# A nanobody against an Agromyces nuclear transport factor 2 family protein

The nanobody covers a surface where the target's strands present mostly hydrophobic side chains, bordered by a charged helix and several loops. The target is a nuclear transport factor 2 family protein from Agromyces. All structures and outcomes here are computed: a prediction, not an assay, decides each result.

Target sequence: MSTAAVAERNAAIVERFYESERRRDLETWASLWHPAGRQTFPFSKESEVRGINDLRRVTARKFEVRPPYEIHTRVEAFADPHRVLARLRLVMTVPAGAEVNIWCVFHFDDDGRVLEVEEMLDTASAPPVPQ

Starting nanobody: QVQLQESGGGLVQPGGSLRLSCAASGRSFIFYLMSWFRQAPGKEREFVAVAGGGGGRTFYADSVQGRFTVSRDDAKNTVYLQMNSLKPEDTAVYYCAIKFAFSSYPGYDYWGQGTQVTVSA

The predicted pose of the binder on its target:
Amino acid sequence: MSTAAVAERNAAIVERFYESERRRDLETWASLWHPAGRQTFPFSKESEVRGINDLRRVTARKFEVRPPYEIHTRVEAFADPHRVLARLRLVMTVPAGAEVNIWCVFHFDDDGRVLEVEEMLDTASAPPVPQ
Amino acid sequence: QVQLQESGGGLVQPGGSLRLSCAASGRSFIFYLMSWFRQAPGKEREFVAVAGGGGGRTFYADSVQGRFTVSRDDAKNTVYLQMNSLKPEDTAVYYCAIKFAFSSYPGYDYWGQGTQVTVSA
Repeated sequence: MSTAAVAERNAAIVERFYESERRRDLETWASLWHPAGRQTFPFSKESEVRGINDLRRVTARKFEVRPPYEIHTRVEAFADPHRVLARLRLVMTVPAGAEVNIWCVFHFDDDGRVLEVEEMLDTASAPPVPQ
Repeated sequence: QVQLQESGGGLVQPGGSLRLSCAASGRSFIFYLMSWFRQAPGKEREFVAVAGGGGGRTFYADSVQGRFTVSRDDAKNTVYLQMNSLKPEDTAVYYCAIKFAFSSYPGYDYWGQGTQVTVSA
């Protein structure tokens, strides 16, 4: 596949990843991962969730308890087509209009399975509750 | 600099009630899950309850379901734990902890220092 074709495929998988999160669709979400995939947290010291069993367990709990927020995605390419940047804007409905930005870097294998997601957020910059 | 301060612990008789509070300062925490944990002497820390924030759900450990109620006042950045029908088994240091609700990070971002609850005759 060309560099452009690989990038387009991987960008589409990222959109499907966040669509599954919007719907709290654990089975679709999990199906996108390589079984040995991992979620990492570069701004949180020495932490990861490794392997599909633990990824499922942690994410099932997140889907149960999280508040209802909208997820708006902007997907951007790297020069390396196996890496994709997802710029997320989360928008809370209570209070209306409160939002935060999160950046995630996806790493893909040659078959388009997710090998790693680096979750990067700066909770210190989260905006105050709107009036 | 984020700080969590628990209060409301104390000594109470079996069947009694206590209300714990944990005030968070340093920023708005509407995007955070706010949770209670407890640790009894000689035991590992265990989950008690979580308030999802922003219209999110609450969830309870089986051992406290029906007796404890978690709630929050987001304007005050404060989470509460109403503990009713207290039993000697509820004796522990109670900690509040918060984590960013979107994050799949398995740990909690900030922890309080704890407040002692003792249930005995």

Numbering is sequential along each chain, not by an antibody scheme. Each step mutates the binding loops (CDRs) of the baseline, meaning the best design so far.

## CDR2 and the hydrophobic contacts of CDR1 and CDR3

Step 1. G52E replaces a CDR2 glycine that grazes target V65. Would swapping the baseline for this variant improve predicted binding?

Result: No, a setback. E52 reaches target P67, but the nanobody shifts, and its I30, L33 and F59 lose their contacts with target P95, V65 and R61. A larger, charged side chain probably fits poorly against this nonpolar spot.

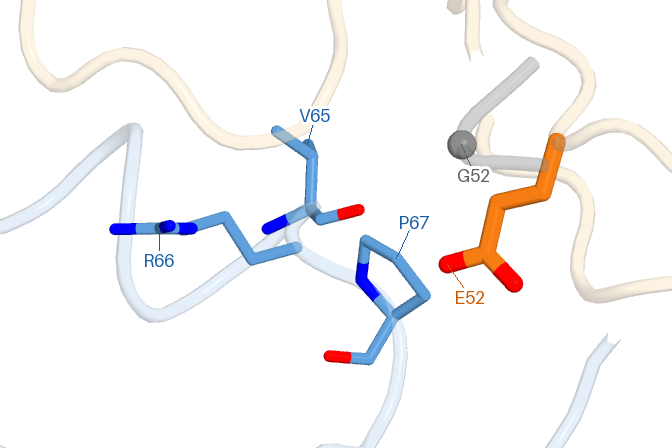
G52E beside target V65, R66 and P67, with the old side chain gray, the new one orange and target residues blue. In every panel, a dashed line is a polar contact in that particular model; a bond that most other predictions lack is treated as absent in the text.

Step 2. In G52N/R57I/F100L, the old glycine grazes target V65, the arginine lies near the like-charged target R24, and CDR3's phenylalanine rests on target V100, L121 and T123. Does this raise, lower or preserve predicted binding?

Result: Lowers it sharply. No reliable pose emerges, so contacts cannot assign blame. Any relief of charge repulsion is apparently outweighed.

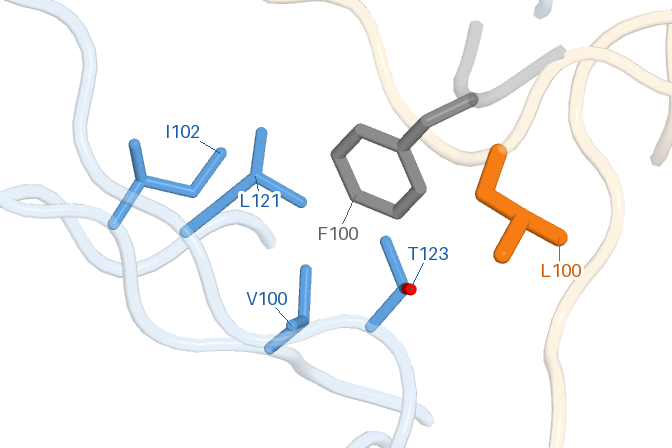
F100L laid onto the baseline pose, with target V100, I102, L121 and T123.

Step 3. F100G removes the ring lying against target V100, L121 and T123. Does it reduce predicted binding?

Result: Yes, it reduces it. G100 makes no lasting contact, and a new one between binder Y105 and target E46 does not compensate. The likely cost is lost hydrophobic burial.

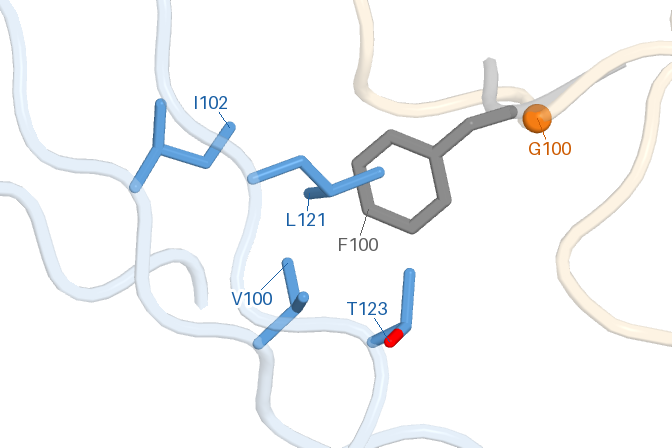
F100G with target V100, I102, L121 and T123.

Step 4. F31R/Y32V/P106Y changes a CDR1 ring touching target M92 and A98, its neighbor with no stable contact, and a CDR3 proline against target F41 and V49. Is it predicted to help or hurt?

Result: Hurts badly. The complex cannot be modelled with confidence. Charge on a hydrophobic patch or crowding at the proline's site could be responsible, but neither is tested alone.

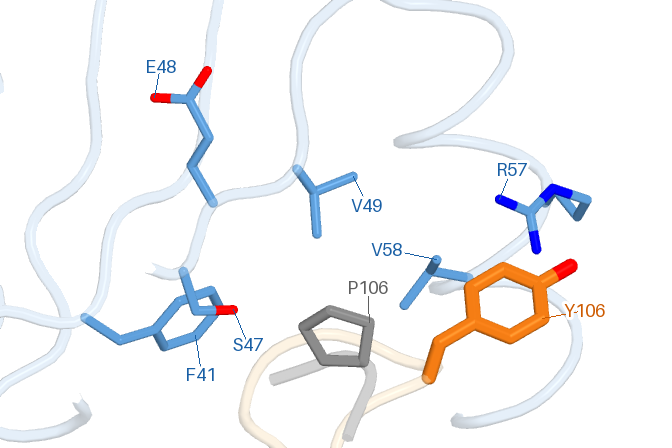
P106Y laid onto the baseline pose, with target F41, S47, V49 and V58.

Step 5. L33G removes a CDR1 side chain that leans on target V65. What's the likely effect?

Result: A predicted loss in binding. G33 no longer holds the target, and binder F102 replaces A101 against target P67. Leucine probably contributes by covering the valine, which glycine cannot do.

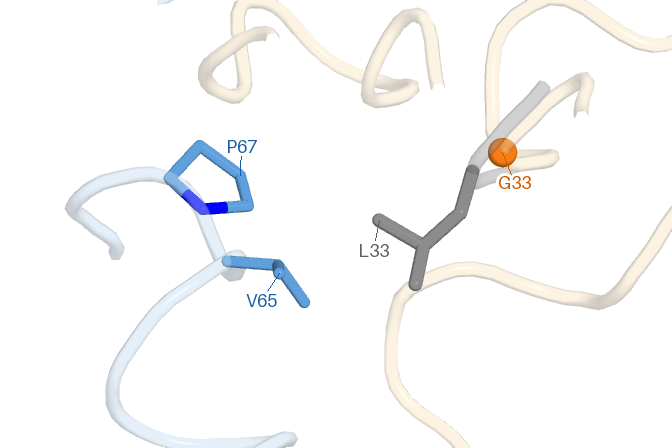
L33G with target V65 and P67.

## CDR3 beside target F41

Step 6. Y105S replaces a CDR3 tyrosine lying against target F41, S44 and S47. Is predicted binding preserved?

Result: Preserved and improved, so Y105S joins the baseline. S105 still touches target F41 and hydrogen bonds to target S47. The backbones of binder A101 and F102 gain hydrogen bonds to target R66, although binder S103 loses its bond to target E119. A small hydroxyl side chain seems to suit this polar loop and may let CDR3 settle differently.

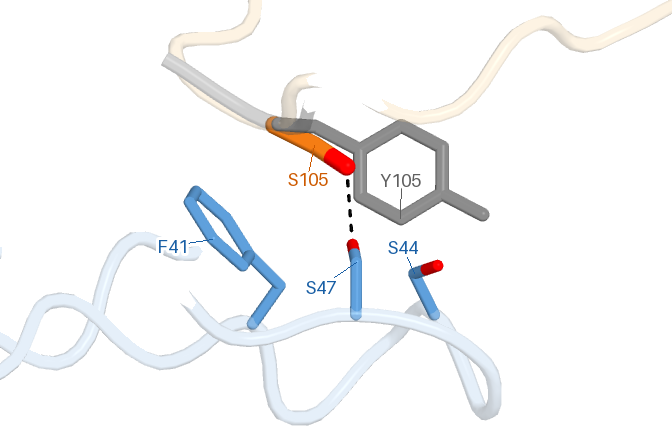
Y105S with target F41, S44 and S47.

Step 7. P106I replaces the proline that now rests on target V49. Would adopting it improve predicted binding?

Result: No, it's a lateral change, and the baseline stays. I106 touches target V49 and V58, but the pose shifts and binder A101 and F102 lose their bonds to target R66. The gains and losses may cancel.

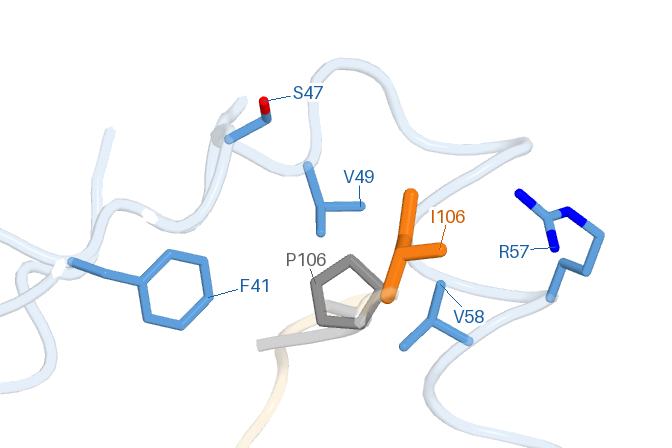
P106I with target F41, V49 and V58.

## CDR1 and CDR2 at the rim

Step 8. Y32H alters a CDR1 residue with no stable target contact. Does it raise, lower or preserve predicted binding?

Result: Preserves it, and the mutation is not kept. H32 also stays off the target, which probably explains the tolerance. Elsewhere, CDR3 trades its backbone bonds to target R66 for contacts with target P67 and E119.

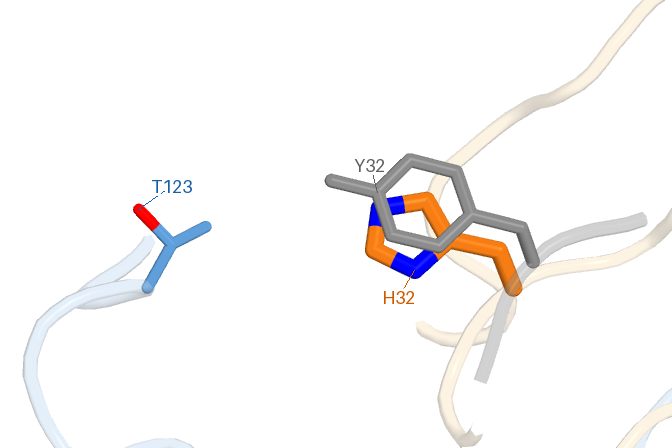
Y32H with target T123.

Step 9. G56M adds a long side chain where CDR2 skims target V65, R66 and P67. Does it reduce predicted binding?

Result: Yes, it reduces it. M56 settles against target V65 and P67, so the contacts do not explain the loss. The loop may need glycine's backbone freedom.

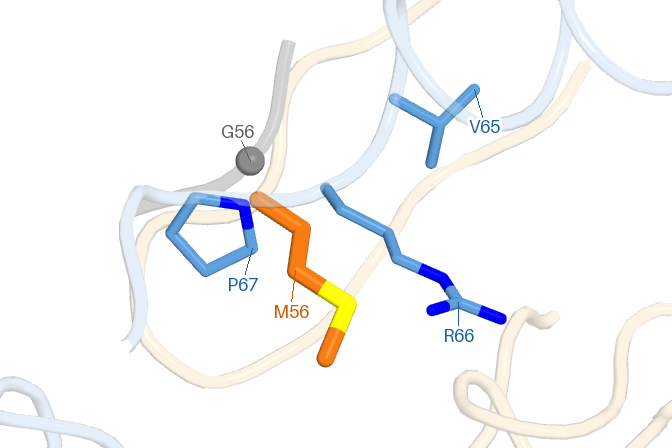
G56M with target V65, R66 and P67.

## CDR3 across the target's strands

Step 10. In R27N/F100L/S104W, the CDR1 arginine has no lasting contact, and the phenylalanine covers target V100, L121, T123 and A126. The CDR3 serine touches target F41 and hydrogen bonds to target K62 and E119. Is the combination predicted to help or hurt?

Result: Hurts greatly, leaving no dependable pose. Tryptophan plausibly overfills the serine's polar site, but the other mutations may share the blame.

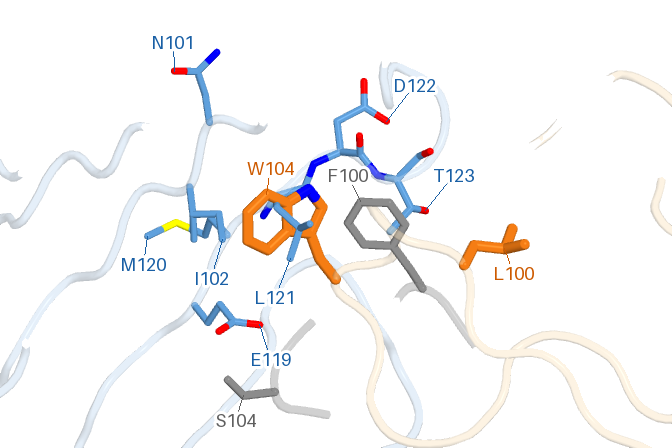
S104W and F100L laid onto the baseline pose, with target I102, E119, L121 and T123.

Step 11. G52V/F100T/S105Q changes the glycine near target V65, the ring on the patch around target L121, and the serine bonded to target S47. What's the likely effect?

Result: A large predicted loss in binding. The nanobody's placement is uncertain. Steps 1 and 3 make binder positions 52 and 100 suspects, without clearing the glutamine.

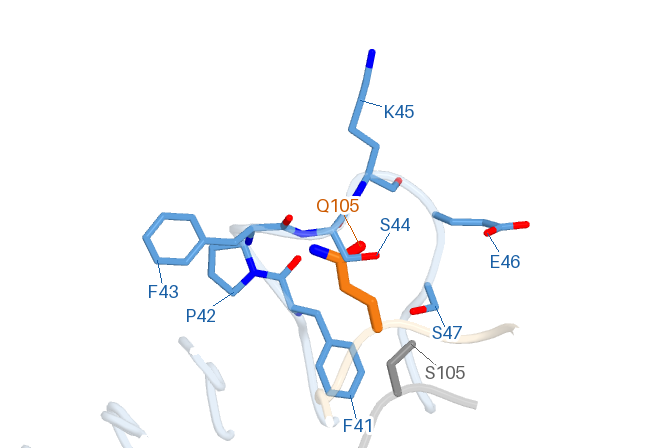
S105Q laid onto the baseline pose, with target F41, S44, E46 and S47.

Step 12. R27V/F102M/S104Y replaces the unengaged arginine, a CDR3 ring against target R66, P67, Y69, L90 and M92, and the serine bonded to target K62 and E119. Is predicted binding preserved?

Result: No, it's reduced. In a shifted pose, M102 touches target Y69, L90, M92 and V100. Y104 bonds to target E21 and presses against target R66, L90, I102 and E119. The hydrogen bonds of binder S104 are gone, as is the one from binder S105 to target S47, and the new packing may not repay them.

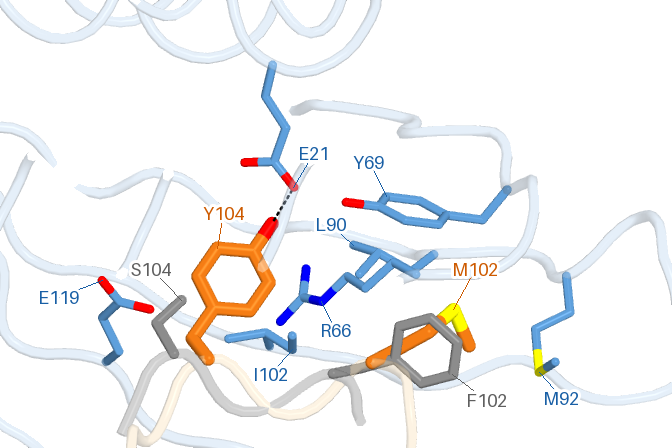
F102M and S104Y with target E21, R66, Y69, L90, M92 and E119.

Step 13. S28T/A101S/S105P alters a CDR1 serine on target V129, a CDR3 alanine whose backbone bonds to target R66, and the serine bonded to target S47. Would swapping the baseline for this variant improve predicted binding?

Result: No, a major setback. The pose moves, leaving T28 just brushing target V129, S101 on target P67, and P105 on target F41 and E46. Proline lacks serine's hydroxyl and restricts the backbone, a plausible cause that this step does not isolate.

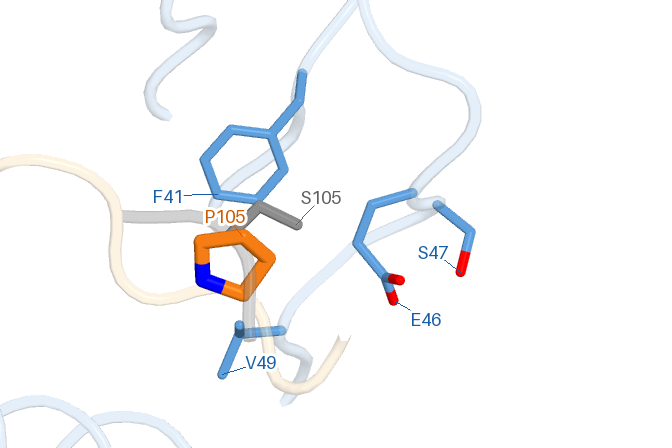
S105P with target F41, E46, S47 and V49.

Step 14. S103T adds a methyl group to a CDR3 residue whose backbone bonds to target R66. Does it raise, lower or preserve predicted binding?

Result: Preserves it, and the baseline keeps serine. T103 instead bonds to target E119 and touches target T123, apparently an even exchange.

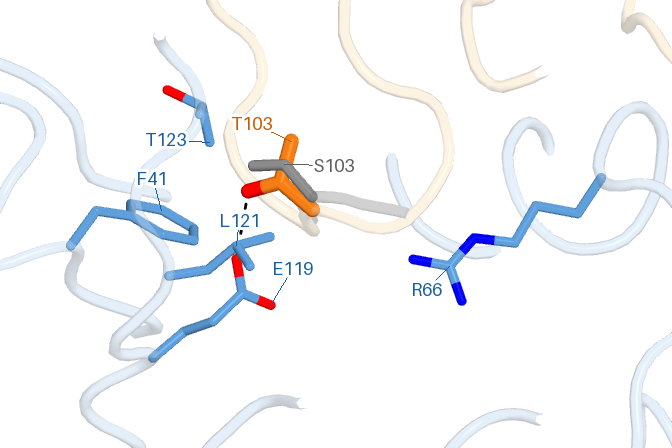
S103T with target R66, E119 and T123.

Step 15. F100V puts a smaller hydrophobic residue in place of the ring covering target V100, L121, T123 and A126. Does it reduce predicted binding?

Result: Yes, it reduces it. The valine reaches only target L121 and T123, and binder A101 and F102 lose their bonds to target R66. Together with step 3, this suggests that the patch needs size as well as hydrophobicity.

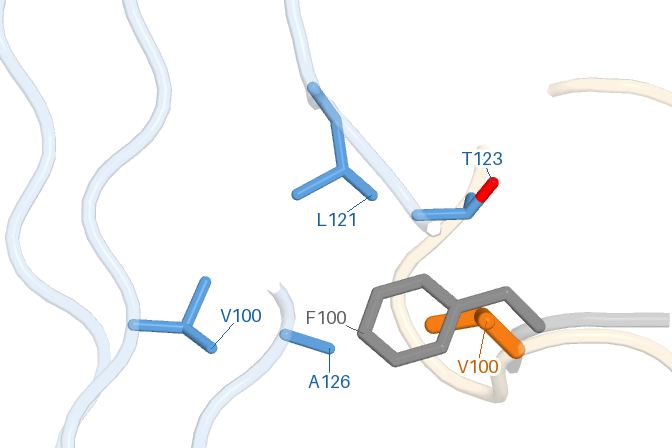
F100V with target V100, L121, T123 and A126.

## The target's loops around K45, R66 and P95

Step 16. G107K places a positive charge where CDR3 lightly brushes target S47. Is it predicted to help or hurt?

Result: Helps greatly, and G107K joins the baseline. K107 only skims target S44, K45 and S47, which hardly explains the gain. Elsewhere, binder R27 forms a backbone hydrogen bond with target Q131, and binder F29 and I30 meet target P130 and P95, while CDR3 loses some bonding to target R66. Lysine may act indirectly, by changing how the loops sit.

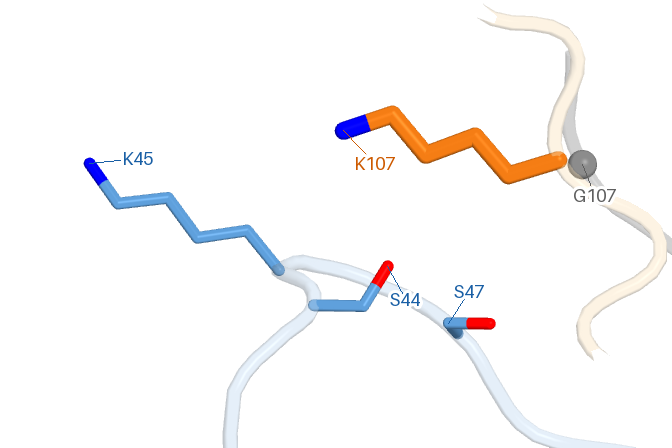
G107K with target S44, K45 and S47.

Step 17. F31M/A101Q/F102W changes the CDR1 ring on target M92, P95, A98 and P127, the alanine whose backbone bonds to target R66, and the CDR3 ring on target R66, P67, Y69, L90 and M92. What's the likely effect?

Result: A predicted gain in binding, and all three mutations are kept. M31 retains target M92, P95 and P127, and Q101 keeps the backbone bond. W102 holds the old ring's partners, adds target V100 and bonds through its backbone to target R66. Binder R57 also gains hydrogen bonds to the backbone of target E64 and V65. Tryptophan may fill the hydrophobic site better, but the credit belongs to the set.

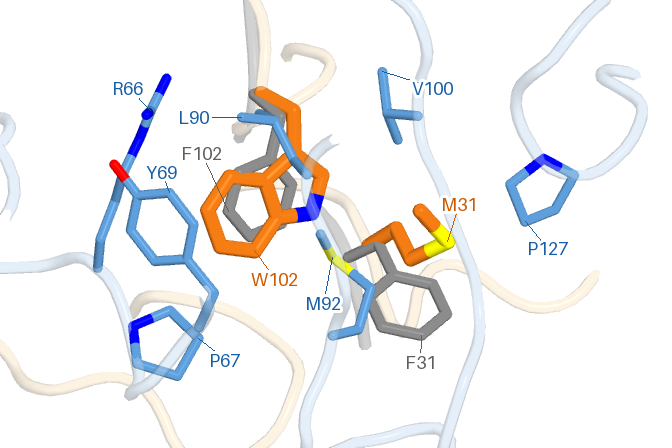
F102W and F31M with target R66, P67, Y69, L90, M92, V100 and P127.

## The whole interface

The best design carries F31M/A101Q/F102W/Y105S/G107K. It is predicted to bind far better than the starting nanobody, with a confidently modelled interface.

Its sequence: QVQLQESGGGLVQPGGSLRLSCAASGRSFIMYLMSWFRQAPGKEREFVAVAGGGGGRTFYADSVQGRFTVSRDDAKNTVYLQMNSLKPEDTAVYYCAIKFQWSSSPKYDYWGQGTQVTVSA

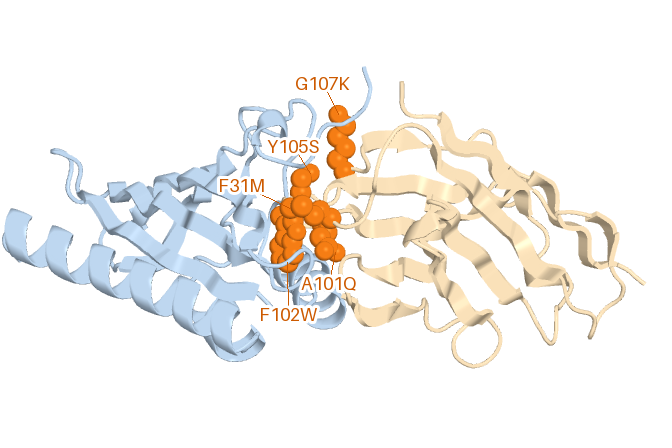
The final complex, with the target pale blue, the binder pale orange and side chains that differ from the start as orange spheres.

The predictions favor an interface carried by CDR3, with large aromatics on the target's strands: binder F100 on target V100 and L121, and binder W102 among target Y69, L90 and M92. Beside them, small hydroxyl side chains suit the polar sites, with binder S104 bonding to target K62 and E119, and binder S105 to target S47. Lysine is favored at binder position 107, where it ends up bonded to the backbone of target K45. In CDR1, hydrophobic I30 and M31 cover the region around target P95.

Binder positions 32, 103 and 106 tolerate histidine, threonine and isoleucine, respectively, without gain. The predictions disfavor shrinking binder F100, stripping L33, or putting long side chains on G52 and G56. Less certainly, since these come only in combinations, they also disfavor arginine at binder position 31, bulky rings at 104 or 106, and proline or glutamine at 105.